The target is the U3 small nucleolar RNA-associated protein 6 homolog of Anisakis simplex, identified by orthology to a human protein and possibly represented here by a single domain.

Target sequence: MSEFVEESLEQLLPIFERLHTVELLNVKEVNEFIKRCRNHEYRLQKTVKDPHDFVLYAEYLRDVLELIRIRRNRLKYFNKHNEIDGSIKAKIADVYRRCTDRFQGRAEVWRKRLDYLKKENMSVRCSQAYFRALQVCNLSFTDLN

Starting minibinder sequence: MKKTKEELERDDKIAKMAYSILKEAYKKGDFGDTEKMNILREYLSESDLEFLQSLIEDGDEEEIQELVRRILNQ

Predicted structure:
């Protein structure tokens, strides 16, 4: 197993056990979540990088987060938002950041990153990303907004 | 973002259709290039369908339909 893959998975490691403990996901669902995250991280380590792999990983994590939100409403469990939901949101932001770091001239990946940061009200990260996009991607304010 | 009543009803129909098609595809073991699966690809991305496929075996019908509605509202 790639050392980089395992290091990237460690960002989410604390919440895998927590998700099961608070019953938001059962054991099978947690194991699938770990497996899917590991497989996505392997794809990001390919020699020839593909921005699509980063987008797929981010979109997968966004869908997992939506399922968690549905489960919270059904189970009436509203605690540990920063620990659980926050960790996943931060991971999504990190995956998009890694993508834009690699493909700095690709306007479509910057737009996806900024749209996500705006949607999740991550204002500081959004401002920093917007400023960086203007520096490295030859885009106008209108193109990014 | 506010959706009209008509848009919400359309999303609900799509969510019901998605569950039905995915469950049928699971039973047949074929999520590939079928007519019904291609209908879903008009509304749901490759990533969304892969995620929903992972849930369909044991997933609750109402939960999967709500997930589809949330995905359509993204």

All structures and binding outcomes here are computed predictions, with no measurements behind them.

## Candidate 1: Ser54, Leu55 and Glu63

The binder receives tyrosine in place of Ser54 and glycine in place of Leu55 on helix 3, plus tryptophan in place of Glu63 on helix 4. Ser54 grazes target Glu32 and Arg36, and Leu55 rests on target Leu67. Glu63 lies against target Leu67 and Arg71 and forms salt bridges with Arg71 and Arg74.

The modelled interaction gets far weaker, so the starting sequence remains the working design. No reliable binding arrangement emerges. Lost salt bridges, added bulk or a helix loosened by glycine could each contribute.

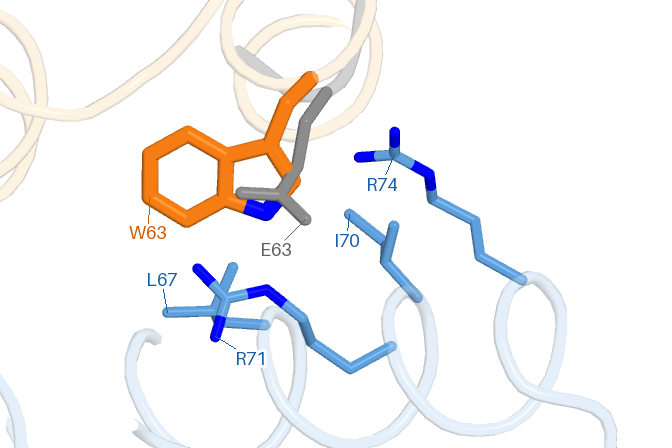
Tryptophan in place of Glu63, overlaid on the earlier pose near target Leu67, Arg71 and Arg74, with the old side chain gray, the new one orange and target residues blue. Throughout, dashed lines are the polar contacts of just the one model drawn; the description keeps to bonds found in a majority of the models.

## Candidate 2: Phe51

This candidate has leucine in place of Phe51, a helix 3 residue that nestles against target Tyr60, Asp63, Val64 and Leu67.

The mutation is expected to hurt badly and is dropped. The binder can no longer be placed with confidence, suggesting that a smaller side chain covers too little of this mostly hydrophobic patch, at least with these neighbours.

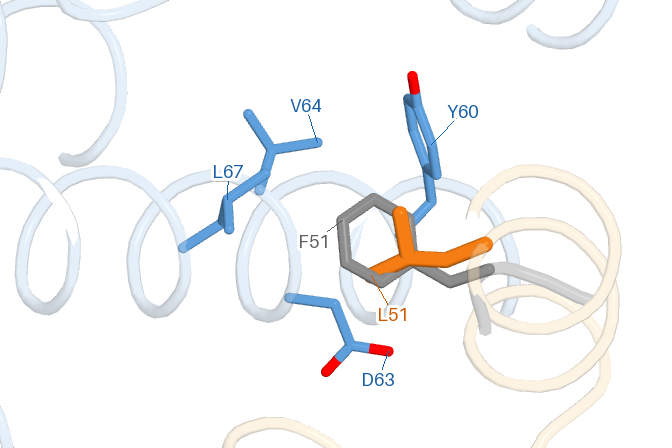
Leucine in place of Phe51, overlaid on the earlier pose beside target Tyr60, Asp63, Val64 and Leu67.

## Candidate 3: Leu55, Asp58 and Glu63

The mutations are phenylalanine in place of Leu55, glutamate in place of Asp58 and glutamine in place of Glu63. Leu55 touches target Leu67, the loop residue Asp58 pairs with target Lys28, and Glu63 pairs with target Arg71 and Arg74.

By the score this candidate is far inferior, and the working design stands. Its docking is uncertain. Removing the charge at position 63 is a plausible cause, though the other mutations may share the blame.

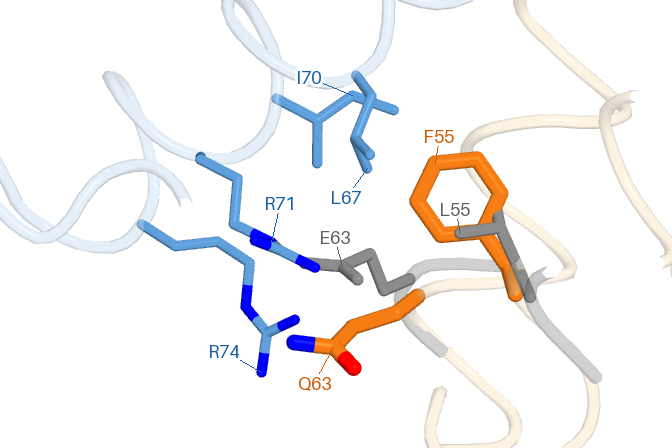
Glutamine in place of Glu63 and phenylalanine in place of Leu55, overlaid on the earlier pose near target Leu67, Ile70, Arg71 and Arg74.

## Candidate 4: Gln65

Helix 4 takes isoleucine in place of Gln65, which has no lasting contact with the target.

The modelled interaction is essentially unchanged, and the mutation is not kept. Isoleucine also stays clear of the target, which probably explains the tolerance. Hydrogen bonds appear from binder Ser45 to target Glu59 and from binder Ser47 to the backbone of target Leu56 and Tyr60, without evident benefit.

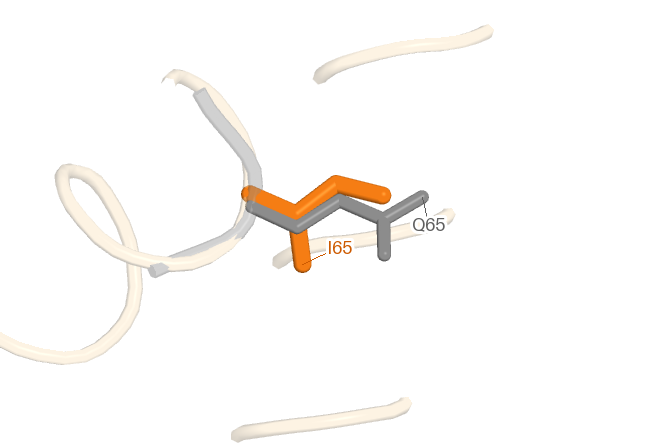
Isoleucine in place of Gln65, with no target residue near enough to draw.

## Candidate 5: Glu63

The only mutation is tyrosine in place of Glu63, the binder's partner for target Arg71 and Arg74.

It is expected to hurt severely, so glutamate stays. The model finds no convincing complex. An aromatic ring can stack against arginine, but that apparently cannot replace two salt bridges.

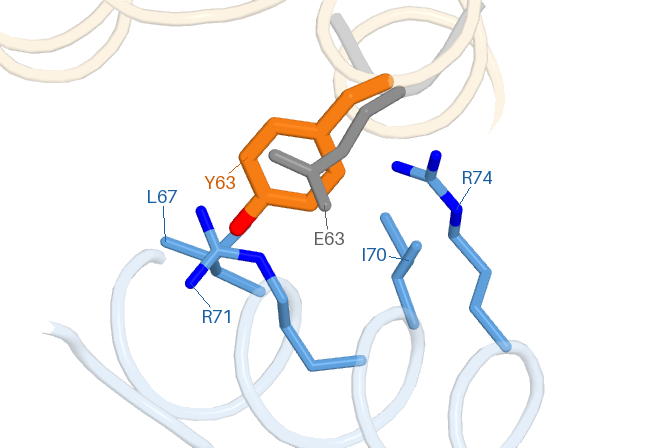
Tyrosine in place of Glu63, overlaid on the earlier pose near target Leu67, Arg71 and Arg74.

## Candidate 6: Phe51

Tyrosine in place of Phe51 adds a hydroxyl to the binder ring that meets target Tyr60, Asp63, Val64 and Leu67.

The modelled interaction gets much weaker, and the mutation is discarded. There is no dependable structure to inspect, but the hydroxyl may crowd the patch or be buried without a hydrogen-bond partner.

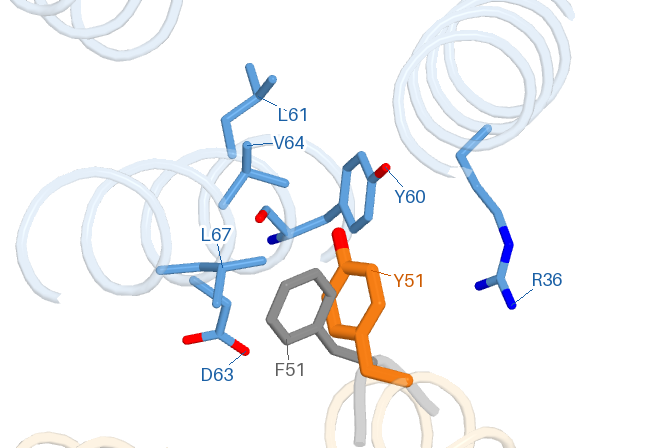
Tyrosine in place of Phe51, overlaid on the earlier pose among target Arg36, Tyr60, Leu61, Asp63, Val64 and Leu67.

## Candidate 7: Glu63

Glutamine in place of Glu63 now appears alone, at the binder position that bridges target Arg71 and Arg74.

The candidate is far inferior by the score and is set aside. Its placement on the target is unresolved. Because glutamine is about the size of glutamate but neutral, this is good evidence that the negative charge matters.

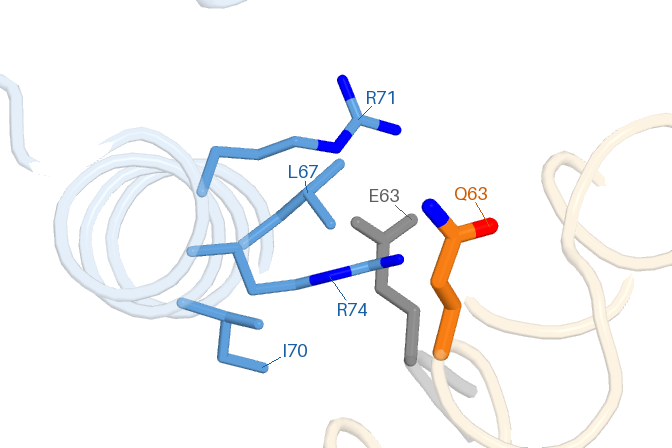
Glutamine in place of Glu63, overlaid on the earlier pose beside target Leu67, Ile70, Arg71 and Arg74.

## Candidate 8: Ser47

Helix 3 receives alanine in place of Ser47, which only brushes target Leu56, Glu59, Tyr60 and Asp63.

The modelled interaction gets stronger, and this becomes the working design. Ala47 settles against target Leu56 and Glu59. Nearby, binder Ser45 gains a hydrogen bond to target Glu59, and binder Glu46 comes to rest on target Leu56. Alanine favors helices and is easier to bury than serine, so it may seat this stretch more snugly.

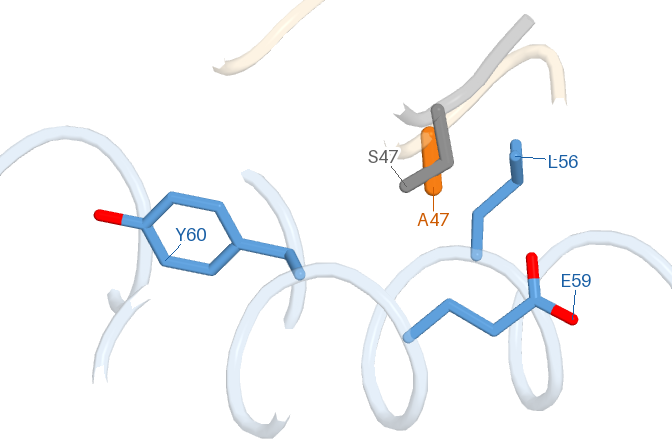
Alanine in place of Ser47, with target Leu56, Glu59 and Tyr60.

## Candidate 9: Glu46, Asp48 and Asn73

This candidate combines arginine in place of Glu46 and glutamine in place of Asp48 on helix 3 with aspartate in place of Asn73 on helix 4. Glu46 hydrogen-bonds to target His52 and leans on target Leu56. Asp48 sits near the like charge of target Asp63, and Asn73 skims target Lys119.

Together the mutations are expected to hurt, and none is kept. Arg46 and Asp73 make no steady contact, while Gln48 scarcely reaches target Asp63. Binder Glu50 gains a salt bridge and a backbone hydrogen bond to target Arg36, and binder Ser54 meets target Glu32. However, binder Ser45 and Ala47 lose their hold on the target's Leu56 and Glu59 patch, which may outweigh those gains.

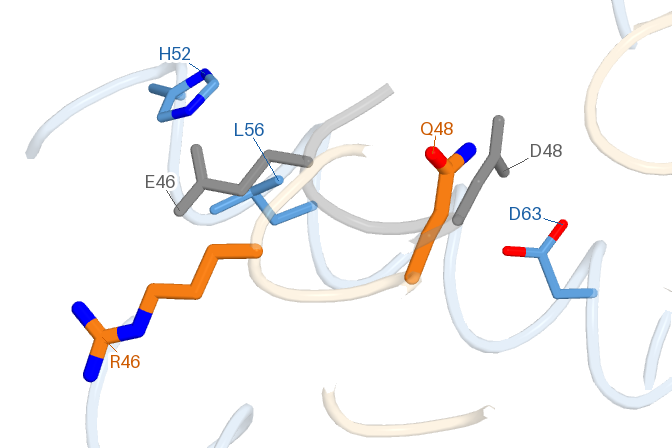
Arginine in place of Glu46 and glutamine in place of Asp48, with target His52, Leu56 and Asp63.

## Candidate 10: Phe51

Leucine in place of Phe51 returns, now alongside Ala47, replacing the ring that covers target Tyr60, Asp63, Val64 and Leu67.

The modelled interaction again gets far weaker, and the working design is unchanged. No trustworthy arrangement is found, so Ala47 alone does not appear to compensate for the missing ring.

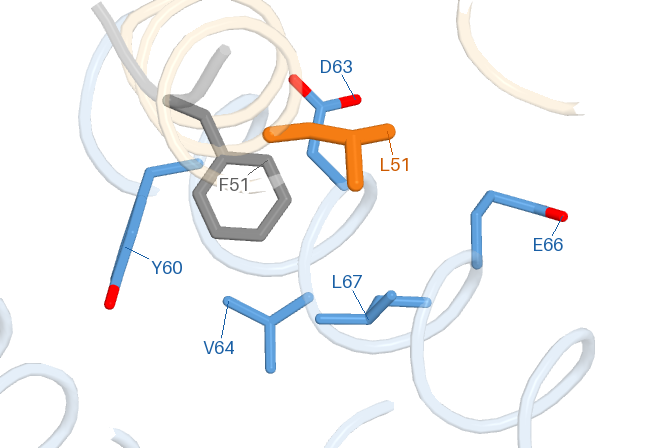
Leucine in place of Phe51, overlaid on the earlier pose near target Tyr60, Asp63, Val64, Glu66 and Leu67.

## Candidate 11: Glu63

The binder takes methionine in place of Glu63, which both lies along target Leu67 and Arg71 and pairs with target Arg71 and Arg74.

This is much inferior by the score and is not carried forward. The binder has no well-defined position. Methionine could offer flexible hydrophobic contact, so the missing charge is again the likely problem.

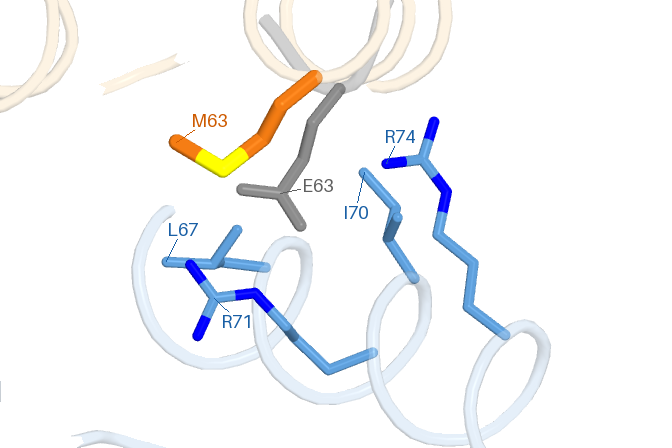
Methionine in place of Glu63, overlaid on the earlier pose near target Leu67, Ile70, Arg71 and Arg74.

## Candidate 12: Glu62

Threonine in place of Glu62 alters a helix 4 residue with no persistent target contact.

The mutation is expected to make little difference and is left out. Threonine does not engage the target either, suggesting that this position, unlike its neighbour Glu63, has no need for an acid.

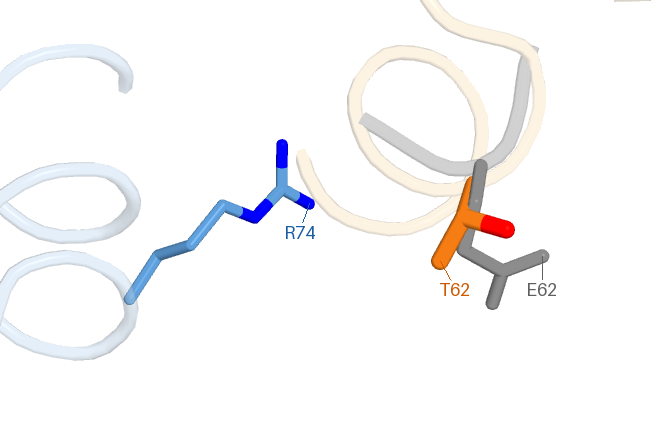
Threonine in place of Glu62, with target Arg74.

## Candidate 13: Glu46

Here the binder has tyrosine in place of Glu46, which hydrogen-bonds to target His52 and touches target Leu56.

By the score it is about level with the working design, which keeps glutamate. Tyrosine only grazes Leu56. Binder Ser45 loses its bond to target Glu59, and binder Ala47 its contact with Leu56. These losses do not explain the even result, though they suggest that those contacts are dispensable.

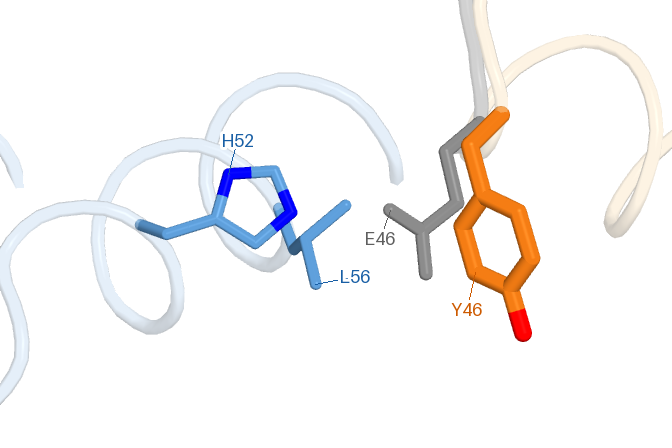
Tyrosine in place of Glu46, with target His52 and Leu56.

## Candidate 14: Glu61

Lysine in place of Glu61 reverses a charge on helix 4, at a position with no steady target contact.

The mutation is expected to help and joins Ala47 in the working design. Lys61 also has no steady partner, and binder Gln74 loses a hydrogen bond to target Glu66, so contacts do not account for the gain. Lysine might ease repulsion within this very acidic stretch of the binder.

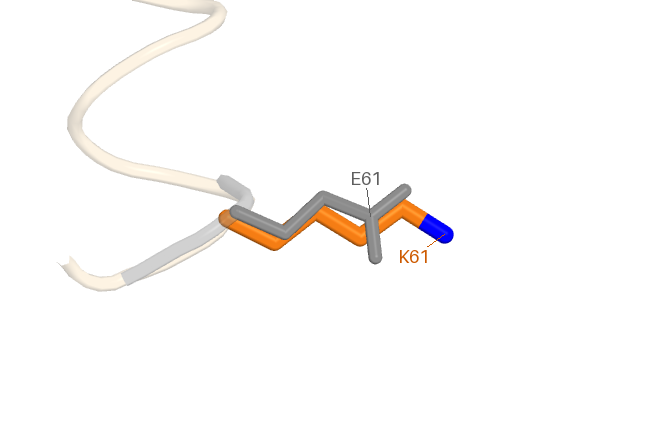
Lysine in place of Glu61, with no target residue close enough to show.

## Candidate 15: Glu42, Asp48 and Phe51

The binder receives lysine in place of Glu42, serine in place of Asp48 and leucine in place of Phe51. Glu42, on helix 2, has no stable target contact. Asp48 faces the like charge of target Asp63, and Phe51 lies on target Tyr60, Asp63, Val64 and Leu67.

The candidate is superior by the score, and all three mutations enter the working design. Ser48 hydrogen-bonds to target Asp63, while Leu51 keeps the ring's contacts except Leu67. Binder Ala47 now reaches target Tyr60, and binder Glu50 lies against target Arg36 in a salt bridge. The hydrogen bonds from binder Ser45 to target Glu59 and binder Glu46 to target His52 disappear.

Leucine alone is twice predicted to be very damaging, so its effect seems to depend on its companions. Trading repulsion for a hydrogen bond at position 48 may let helix 3 settle around a smaller side chain, but no candidate isolates Ser48 or Lys42.

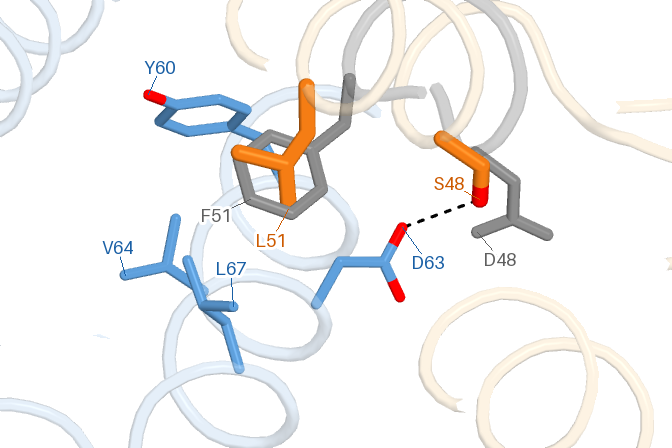
Leucine in place of Phe51 and serine in place of Asp48, with target Tyr60, Asp63, Val64 and Leu67.

## Candidate 16: Leu51

Methionine in place of Leu51 changes the binder side chain resting on target Tyr60, Asp63 and Val64.

The modelled interaction gets far weaker, so leucine stays. No credible complex is predicted. Methionine is also hydrophobic, but its longer, more flexible chain may fit the patch less well than branched leucine.

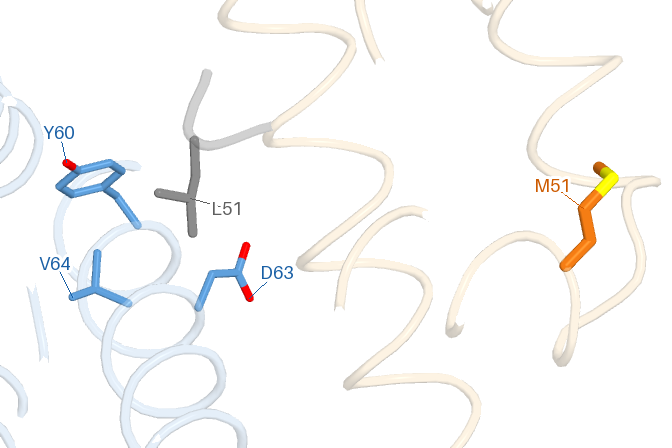
Methionine in place of Leu51, overlaid on the earlier pose beside target Tyr60, Asp63 and Val64.

## The resulting design and what the target favors

Candidate 15 is the best design overall and is far superior to the start by the score. It carries the new residues Lys42, Ala47, Ser48, Leu51 and Lys61.

Final sequence: MKKTKEELERDDKIAKMAYSILKEAYKKGDFGDTEKMNILRKYLSEASLELLQSLIEDGDKEEIQELVRRILNQ

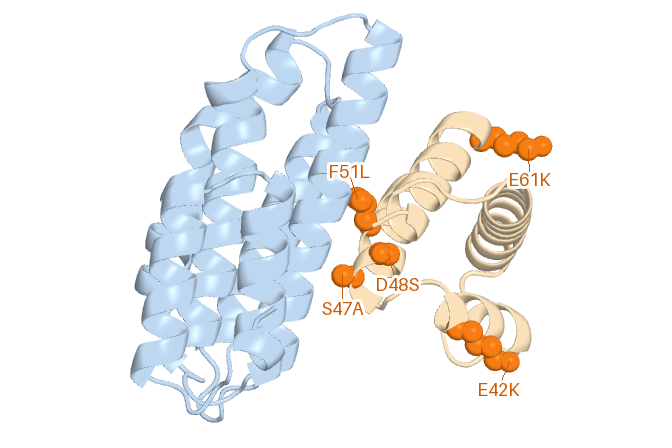
The whole final complex, with the target pale blue, the binder pale orange and side chains that differ from the start as orange spheres.

The predictions favor a close-fitting hydrophobic centre on helices 3 and 4. A small alanine at binder position 47 suits target Leu56, Glu59 and Tyr60. Position 51 needs a well-matched nonpolar side chain against target Tyr60 and Val64: phenylalanine in the original setting, or leucine when accompanied by Ser48 and Lys42. Binder Leu55 and Leu67 extend this surface over the target's Leu67 and Ile70 patch, though neither is tested alone.

Around that centre, the models favor complementary charges, most clearly glutamate at binder position 63 facing target Arg71 and Arg74. Further modelled salt bridges join binder Glu50 to target Arg36, binder Glu57 and Asp58 to target Lys28, and binder Arg70 to target Glu66. A small hydrogen-bond donor at position 48 appears to suit target Asp63, and lysine is favored at position 61 despite lacking a direct partner.

The predictions argue against uncharged residues at binder position 63, and against tyrosine, methionine or an unaccompanied leucine at position 51.